The target was an N-acetyltransferase from Microbacteriaceae.

Target sequence: MSTMIRNEPGQNRYTIALDDQVAGFADYRLEGSRIVFTRTEVDPRRRKAGLAGALVEYALDDVRTSSALTVVPQCTFVAHFIDAHPDYQELVDRG

Starting nanobody, numbered sequentially along the chain: EVQLVESGGGLVQAGGSLRLSCVASGITSGILELAWYRQPPGNERDWVATIFDPDIYIADSVKGRFTVSRDNAKNTLYLQMNSLEPEDTATYYCWDEIFMIWGQGTLVTVSS

Here is the predicted structure of the unmutated complex.
């Protein structure tokens, strides 16, 4: 089983795929210098624990390394993920 | 630190019921993104049910027999298992999606 996570900027979302089938996404909206994470959804028939966590971890790492954007965690999962992993709090505090 | 401890497993006759508990210590935001998985003897770990607040998802194989609930005052996720069948025999695990950790598991044996 192979896992692939990528940013899909044409659809304003990060996606996670298992064996080339999309299993979930993290939607965002760009607002100037801000990236607003609005929804995280994973296939309810998921067969592997950790899909949502891995997806959000990748997305936040990508924002940190590939941009100067400030994260707005409108999605509750992303907000809770940042609360639980405080190294990502710097992305909320970017200024 | 966050820890998950399952309990409530045991030996039960087919057709019986059990309620499993997963106590999540170190969580202050409530039970928001937790799941139940099970590992039958000699098999892979299979998904059973998920709370991904505000939604609840149940695997088709147990829909109608198993329900999931939570008590945020006790930081506890519950799995109510009714009409148990021998194929429900497994070690049941709690999984936290936020912290990406497993509990130690609780064994359920359903005899015919």
């Amino acid at each position: 089983m192979s896992t692939m996570i990528r940013n899909e900027p044409g659809q304003n979302r990060y996606t996670i795929a298992l064996d080339d089938q999309v299993a979930g996404f993290a939607d965002y909206r760009l607002e100037g210098s801000r990236i607003v994470f609005t929804r995280t959804e994973v296939d309810p028939r998921r067969r592997k624990a950790g899909l949502a966590g891995a997806l959000v971890e990748y997305a936040l790492d990508d924002v940190r390394t590939s941009s100067a954007l400030t994260v707005v965690p409108q999605c509750t999962f992303v907000a809770h993920f940042i609360d639980a992993h405080p190294d990502y709090q710097e992305l909320v505090d970017r200024g | 630190e966050v820890q998950l401890v399952e309990s409530g497993g045991g030996l039960v006759q087919a057709g019986g019921s059990l309620r499993l508990s997963c106590v999540a210590s170190g969580i202050t935001s409530g039970i928001l993104e937790l799941a139940w998985y099970r590992q039958p003897p000699g098999n892979e770990r299979d998904w059973v049910a998920t709370i991904f607040d505000p939604d609840i998802y149940i695997a088709d194989s147990v829909k109608g027999r198993f329900t999931v609930s939570r008590d945020n005052a006790k930081n506890t996720l519950y799995l109510q298992m009714n009409s148990l069948e021998p194929e429900d025999t497994a070690t049941y695990y709690c999984w936290d999606e936020i912290f990406m950790i497993w509990g130690q598991g609780t064994l359920v044996t359903v005899s015919s």

Every structure and binding outcome here comes from computational prediction, and none was measured.

## Round 1: I98V

The binder's Ile98, in CDR3, lay against target residues Phe77, His80 and Phe81. With I98V, the predicted grip on the target was tighter than before. Valine kept Phe77 and His80, gave up Phe81 and made a backbone hydrogen bond to the target's His85. A smaller side chain may have sat more comfortably against this helix. The variant became the running best.

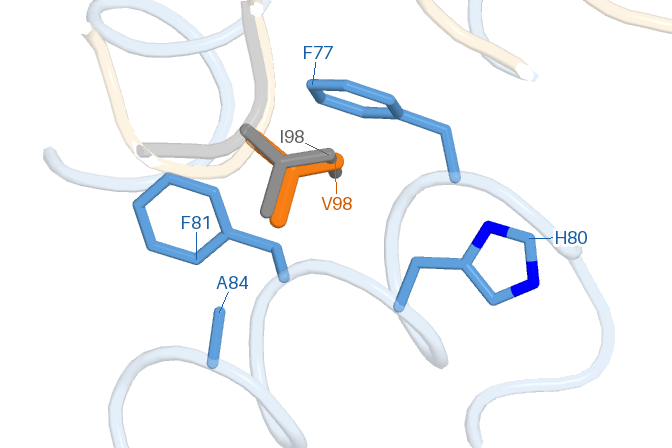
I98V beside target Phe77, His80 and Phe81, with the old side chain gray, the new one orange and target residues blue. Each close-up shows one of several predicted models, with close polar atoms joined by dashes; some don't hold up in repeat predictions, and the text doesn't count them.

## Round 2: L32Y and F99H

L32Y changed a CDR1 leucine touching the target's His80, and F99H a CDR3 phenylalanine touching its Ala84. Predicted affinity seemed higher than that of the running best. Both new residues kept the same partners, so the contacts did not explain the gain, and neither substitution could be credited alone. Both were carried forward with I98V.

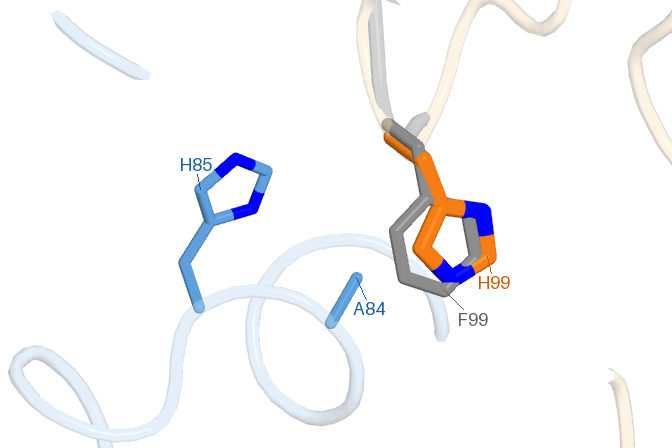
F99H beside target Ala84 and His85.

## Round 3: Y32F and E97R

Y32F removed a hydroxyl next to the target's His80. E97R replaced a CDR3 glutamate that hydrogen-bonded to the target backbone at Gly50, Leu51, Ala52 and Gly53 and rested against Gly50, Ala52 and Phe77. Modelled engagement faded sharply, and the binder could not be placed reliably. Backbone NH groups at the start of a helix often welcome a carboxylate, and a long, positive arginine was probably a poor replacement, although Y32F may have contributed.

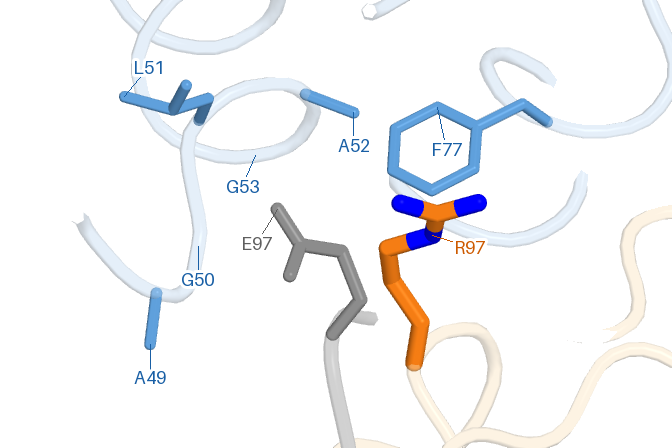
E97R with target Ala49 through Gly53 and Phe77.

## Round 4: Y32D and E97F

Y32D put an acid where tyrosine met the target's His80, while E97F put a ring where glutamate bonded to the target backbone. The computed grip was far looser. No dependable binding arrangement emerged. A phenylalanine side chain cannot reproduce the glutamate's hydrogen bonds, a plausible cause that could not be separated from the loss of the binder's Tyr32.

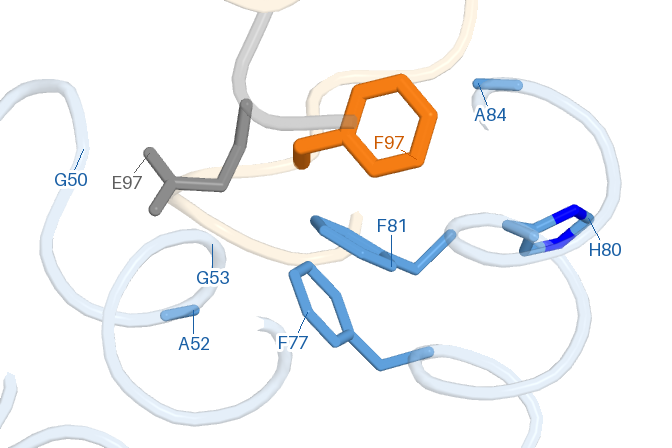
E97F among target Gly50, Ala52, Gly53 and Phe77.

## Round 5: F52V

F52V shortened the binder's Phe52, a CDR2 residue touching the target's Ala52 and Phe77. Predicted affinity seemed about the same, and the running best was retained. Valine found no lasting partner, and the binder's Glu33 lost target Phe77 and His80. However, the binder's Tyr32 gained target Thr76 and Phe77, and its Tyr37 gained target Lys48, which may have offset those losses.

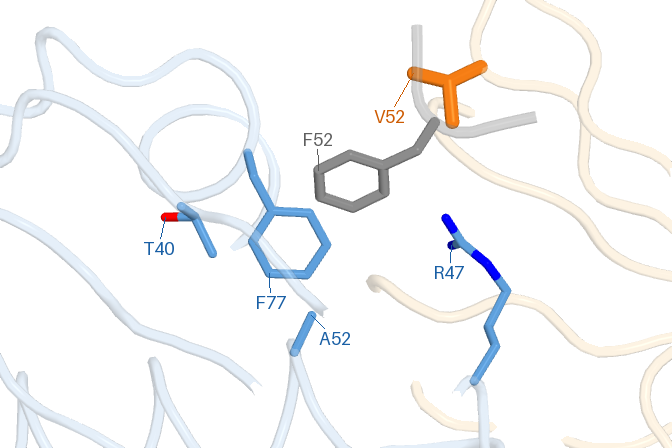
F52V near target Thr40, Arg47, Ala52 and Phe77.

## Round 6: E33D and F52Y

E33D shortened a CDR1 glutamate that touched the target's Phe77 and hydrogen-bonded to its His80. F52Y added a hydroxyl to the ring lying against target Ala52 and Phe77. Predicted engagement fell steeply. Aspartate preserved both contacts, whereas tyrosine kept only Phe77. The hydroxyl may have displaced the ring, though this pair alone could not show which substitution was responsible.

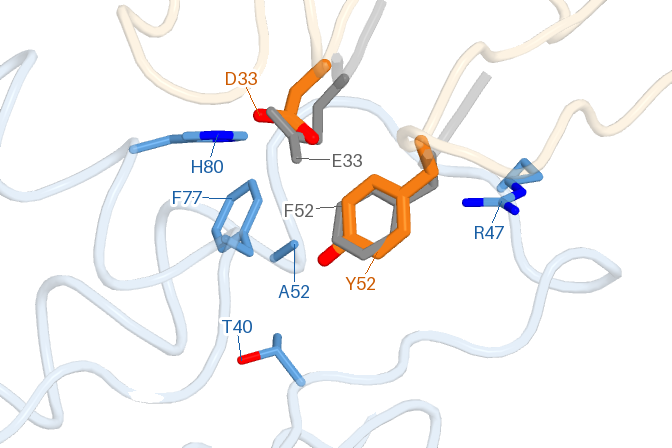
F52Y and E33D with target Ala52, Phe77 and His80.

## Round 7: F52I and I58Y

F52I removed the ring touching target Ala52 and Phe77, and I58Y altered a CDR2 residue with no consistent target contact. The modelled grip was hardly tighter or looser, so neither was kept. Neither new side chain held a stable contact. The binder's Glu33 again lost its partners, perhaps balanced by its Tyr32 reaching target Thr76 and Phe77 and its Ser29 reaching target Asp83.

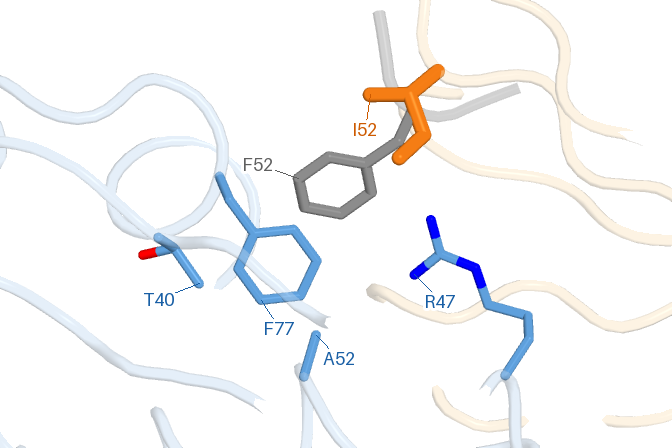
F52I near target Ala52 and Phe77.

## Round 8: V98L

V98L enlarged the valine resting on the target's Phe77 and His80. Computed affinity appeared lower than that of the running best. Leucine kept those contacts and added target Phe81 and a backbone hydrogen bond to His85. Extra contacts therefore guaranteed nothing, and valine's small size now seemed a better explanation for round 1 than that hydrogen bond.

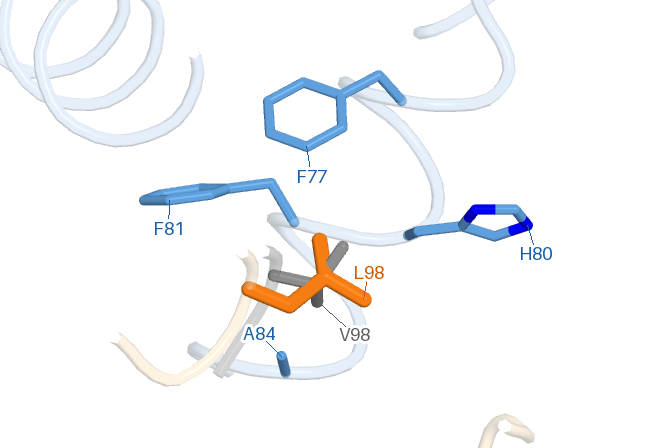
V98L beside target Phe77, His80, Phe81 and Ala84.

## Round 9: W95M

W95M replaced a CDR3 tryptophan lying over the target's Ala49 and Gly50. Engagement was predicted to fade. Methionine reached only Ala49, and the binder's Glu97 lost its packing against target Gly50 and its hydrogen bonds to Leu51 and Ala52. The broad, rigid indole probably both covered the target loop and helped position the glutamate.

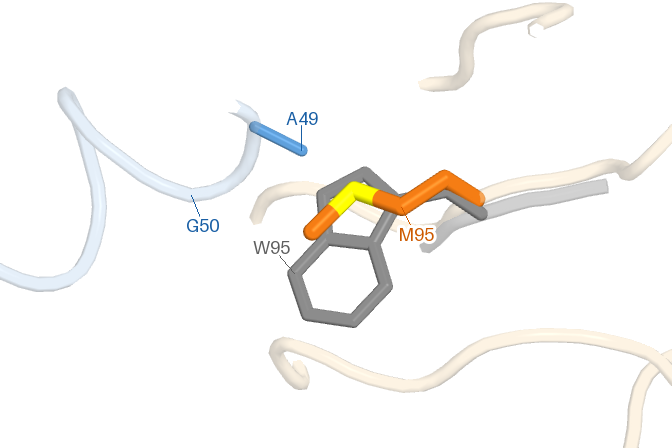
W95M beside target Ala49 and Gly50.

## Round 10: Y32T and F52L

Y32T and F52L removed two binder rings, the first touching target His80 and the second target Ala52 and Phe77. The expected grip was much looser. Threonine still met His80, but leucine only grazed the target's Arg47. The binder's Tyr32 had spread its contacts when Phe52 was shortened earlier, and threonine may have been too small to compensate in that way.

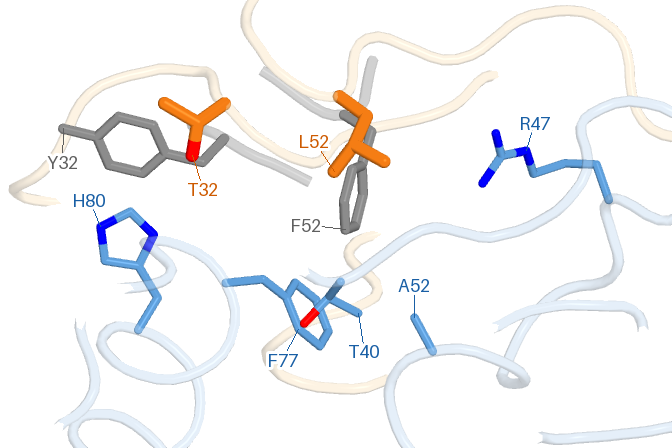
F52L and Y32T with target Arg47, Ala52, Phe77 and His80.

## Round 11: E97H

E97H changed only the glutamate bonded to the target backbone from Gly50 to Gly53. Predicted affinity seemed lower than that of the running best. Histidine made none of those hydrogen bonds and merely brushed target Gly53 and Phe77. This isolated the value of the glutamate, whose carboxylate can accept several bonds at once in a way the ring presumably could not.

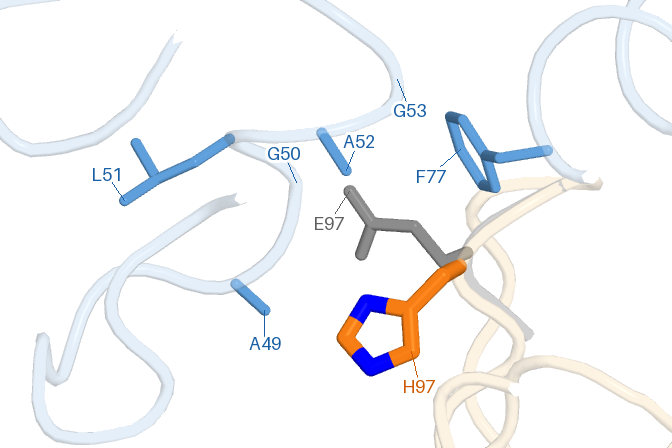
E97H with target Ala49 through Gly53 and Phe77.

## Round 12: F52L and H99F

F52L replaced the ring against target Ala52 and Phe77, while H99F restored the original residue against target Ala84. Modelled engagement remained roughly steady, and the running best stood. Phenylalanine kept Ala84, and leucine only skimmed the target's Arg46. The binder's Glu33 traded its usual partners for a salt bridge with Arg46, while its Tyr32 gained target Thr76 and Phe77. This supported compensation by tyrosine, although H99F made the comparison with round 10 imperfect.

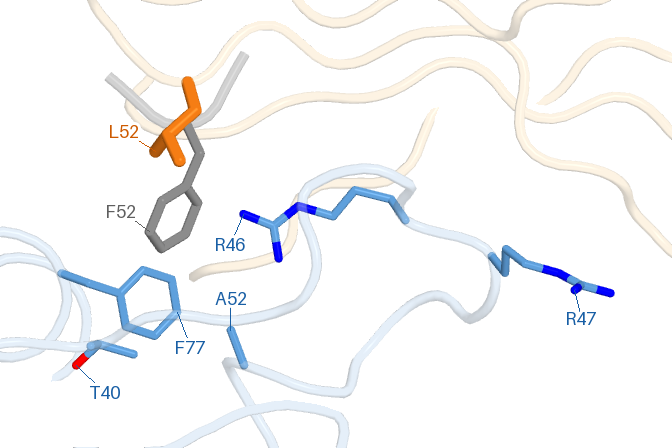
F52L near target Arg46, Arg47, Ala52 and Phe77.

## Round 13: E33D

E33D alone shortened the acid that touched the target's Phe77 and hydrogen-bonded to its His80. The predicted grip was essentially unchanged, and the substitution was not adopted. Aspartate made both contacts, suggesting that either acid could span the gap when the rest of the binder was left alone.

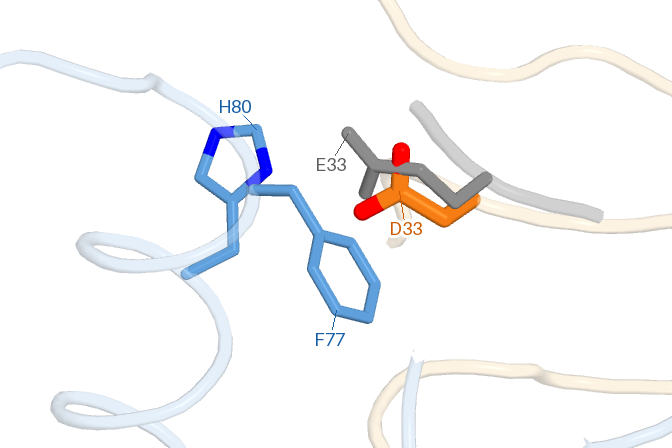
E33D beside target Phe77 and His80.

## Round 14: E97Q and V98R

E97Q neutralized the glutamate bonded to target Gly50 through Gly53, and V98R replaced the valine against target Phe77 and His80. Computed affinity appeared far below that of the running best. The predicted complex was too uncertain for its contacts to be read. Swapping a carboxylate for an amide and crowding arginine into a site that favored valine could each have hurt.

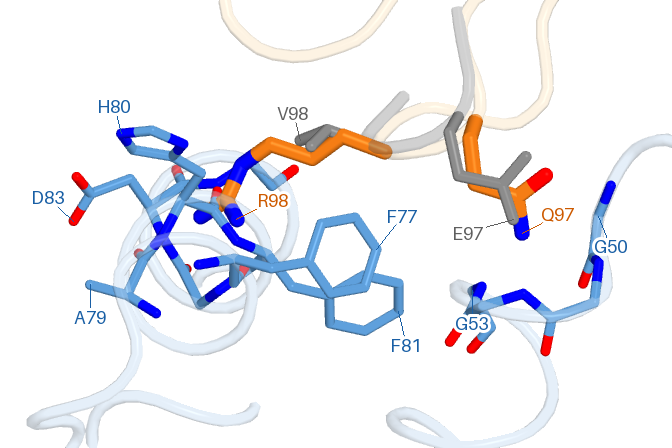
E97Q and V98R laid onto the earlier design's pose, with target Gly50 through Gly53, Phe77 and His80.

## Round 15: F52Y and V98I

F52Y altered the ring touching target Ala52 and Phe77, and V98I enlarged the valine touching target Phe77 and His80. Predicted engagement weakened. Tyrosine lost Ala52, isoleucine regained the target's Phe81, and the binder's Glu33 lost both its partners. The result agreed with the earlier preference for valine, though tyrosine may also have played a part.

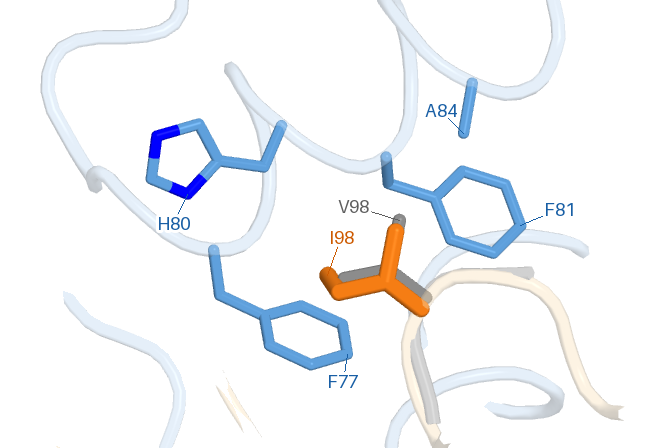
V98I beside target Phe77, His80 and Phe81.

## Round 16: Y57E and W95Q

Y57E replaced a CDR2 tyrosine resting on the target's Pro44, and W95Q the tryptophan over its Ala49 and Gly50. The modelled grip loosened greatly. Glutamate kept Pro44 and formed a salt bridge with target Arg47, while glutamine reached only Ala49. As in round 9, losing the indole was a likely cost, but the separate effect of Y57E remained unknown.

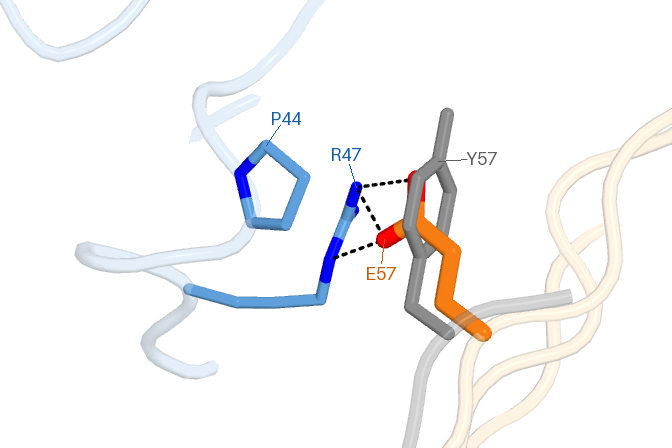
Y57E beside target Pro44 and Arg47.

## Round 17: F52Y

F52Y was made alone, at the ring lying against the target's Ala52 and Phe77. Expected affinity seemed lower than that of the running best. Tyrosine kept Phe77 and hydrogen-bonded to the backbone of target Thr40, but lost Ala52. The new bond may not have repaid the cost of accommodating a polar hydroxyl. The loss was smaller than in round 6, suggesting that E33D, harmless alone, became a burden alongside F52Y.

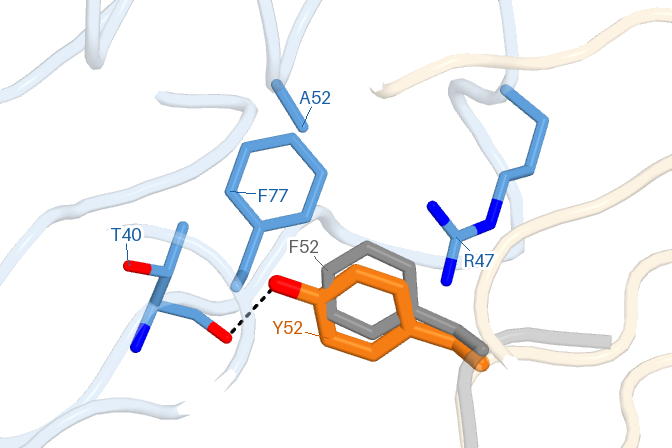
F52Y near target Thr40, Ala52 and Phe77.

## Round 18: Y32L and F52Y

Y32L restored the original leucine beside target His80, and F52Y again modified the ring against target Ala52 and Phe77. Computed engagement dropped sharply. Leucine still touched His80, tyrosine repeated its round 17 contacts, and the binder's Tyr37 gained target Lys48. Since the loss exceeded that of F52Y alone, tyrosine appeared preferable to leucine at binder position 32 in this setting, though the contacts did not show why.

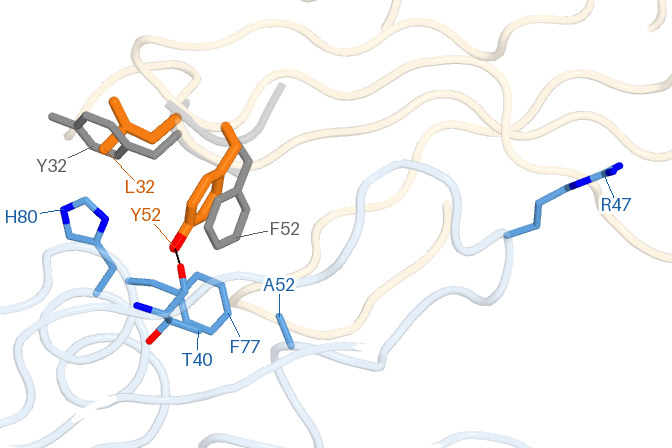
F52Y and Y32L with target Thr40, Ala52, Phe77 and His80.

## The resulting design

The overall best was the round 2 design, carrying L32Y, I98V and F99H. It was predicted to bind far better than the starting nanobody, with moderate confidence in the modelled interface.

Final sequence: EVQLVESGGGLVQAGGSLRLSCVASGITSGIYELAWYRQPPGNERDWVATIFDPDIYIADSVKGRFTVSRDNAKNTLYLQMNSLEPEDTATYYCWDEVHMIWGQGTLVTVSS

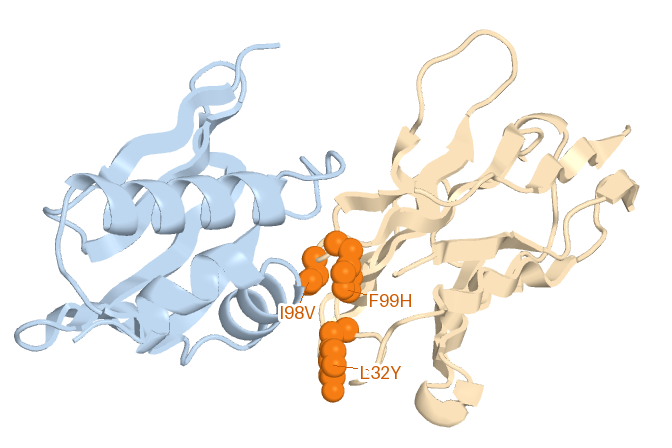
The whole final complex, with the target pale blue, the binder pale orange and side chains that differ from the start as orange spheres.

## What this target wants from a binder

The predictions favored an interface built around the binder's CDR3. Glu97 supplied a carboxylate for the target backbone from Gly50 to Gly53, Trp95 a broad ring over target Ala49 and Gly50, and Val98 a small hydrophobic group against target Phe77 and His80.

Elsewhere in the binder, they favored tyrosine at 32 and accepted either acid at 33, both facing the target's His80. Phenylalanine suited position 52, where smaller hydrophobic residues were tolerated while Tyr32 was present. The binder's His99 met target Ala84 and its Tyr57 met target Pro44, but neither was tested alone. Its Tyr37, Trp47, Met100 and Trp102 also touched the target and were never varied.

The predictions argued against replacing the binder's Glu97 or Trp95, enlarging Val98, putting tyrosine at 52, or changing Tyr32 and Phe52 together. A new hydrogen bond or salt bridge was not enough to rescue a variant that made one of those changes.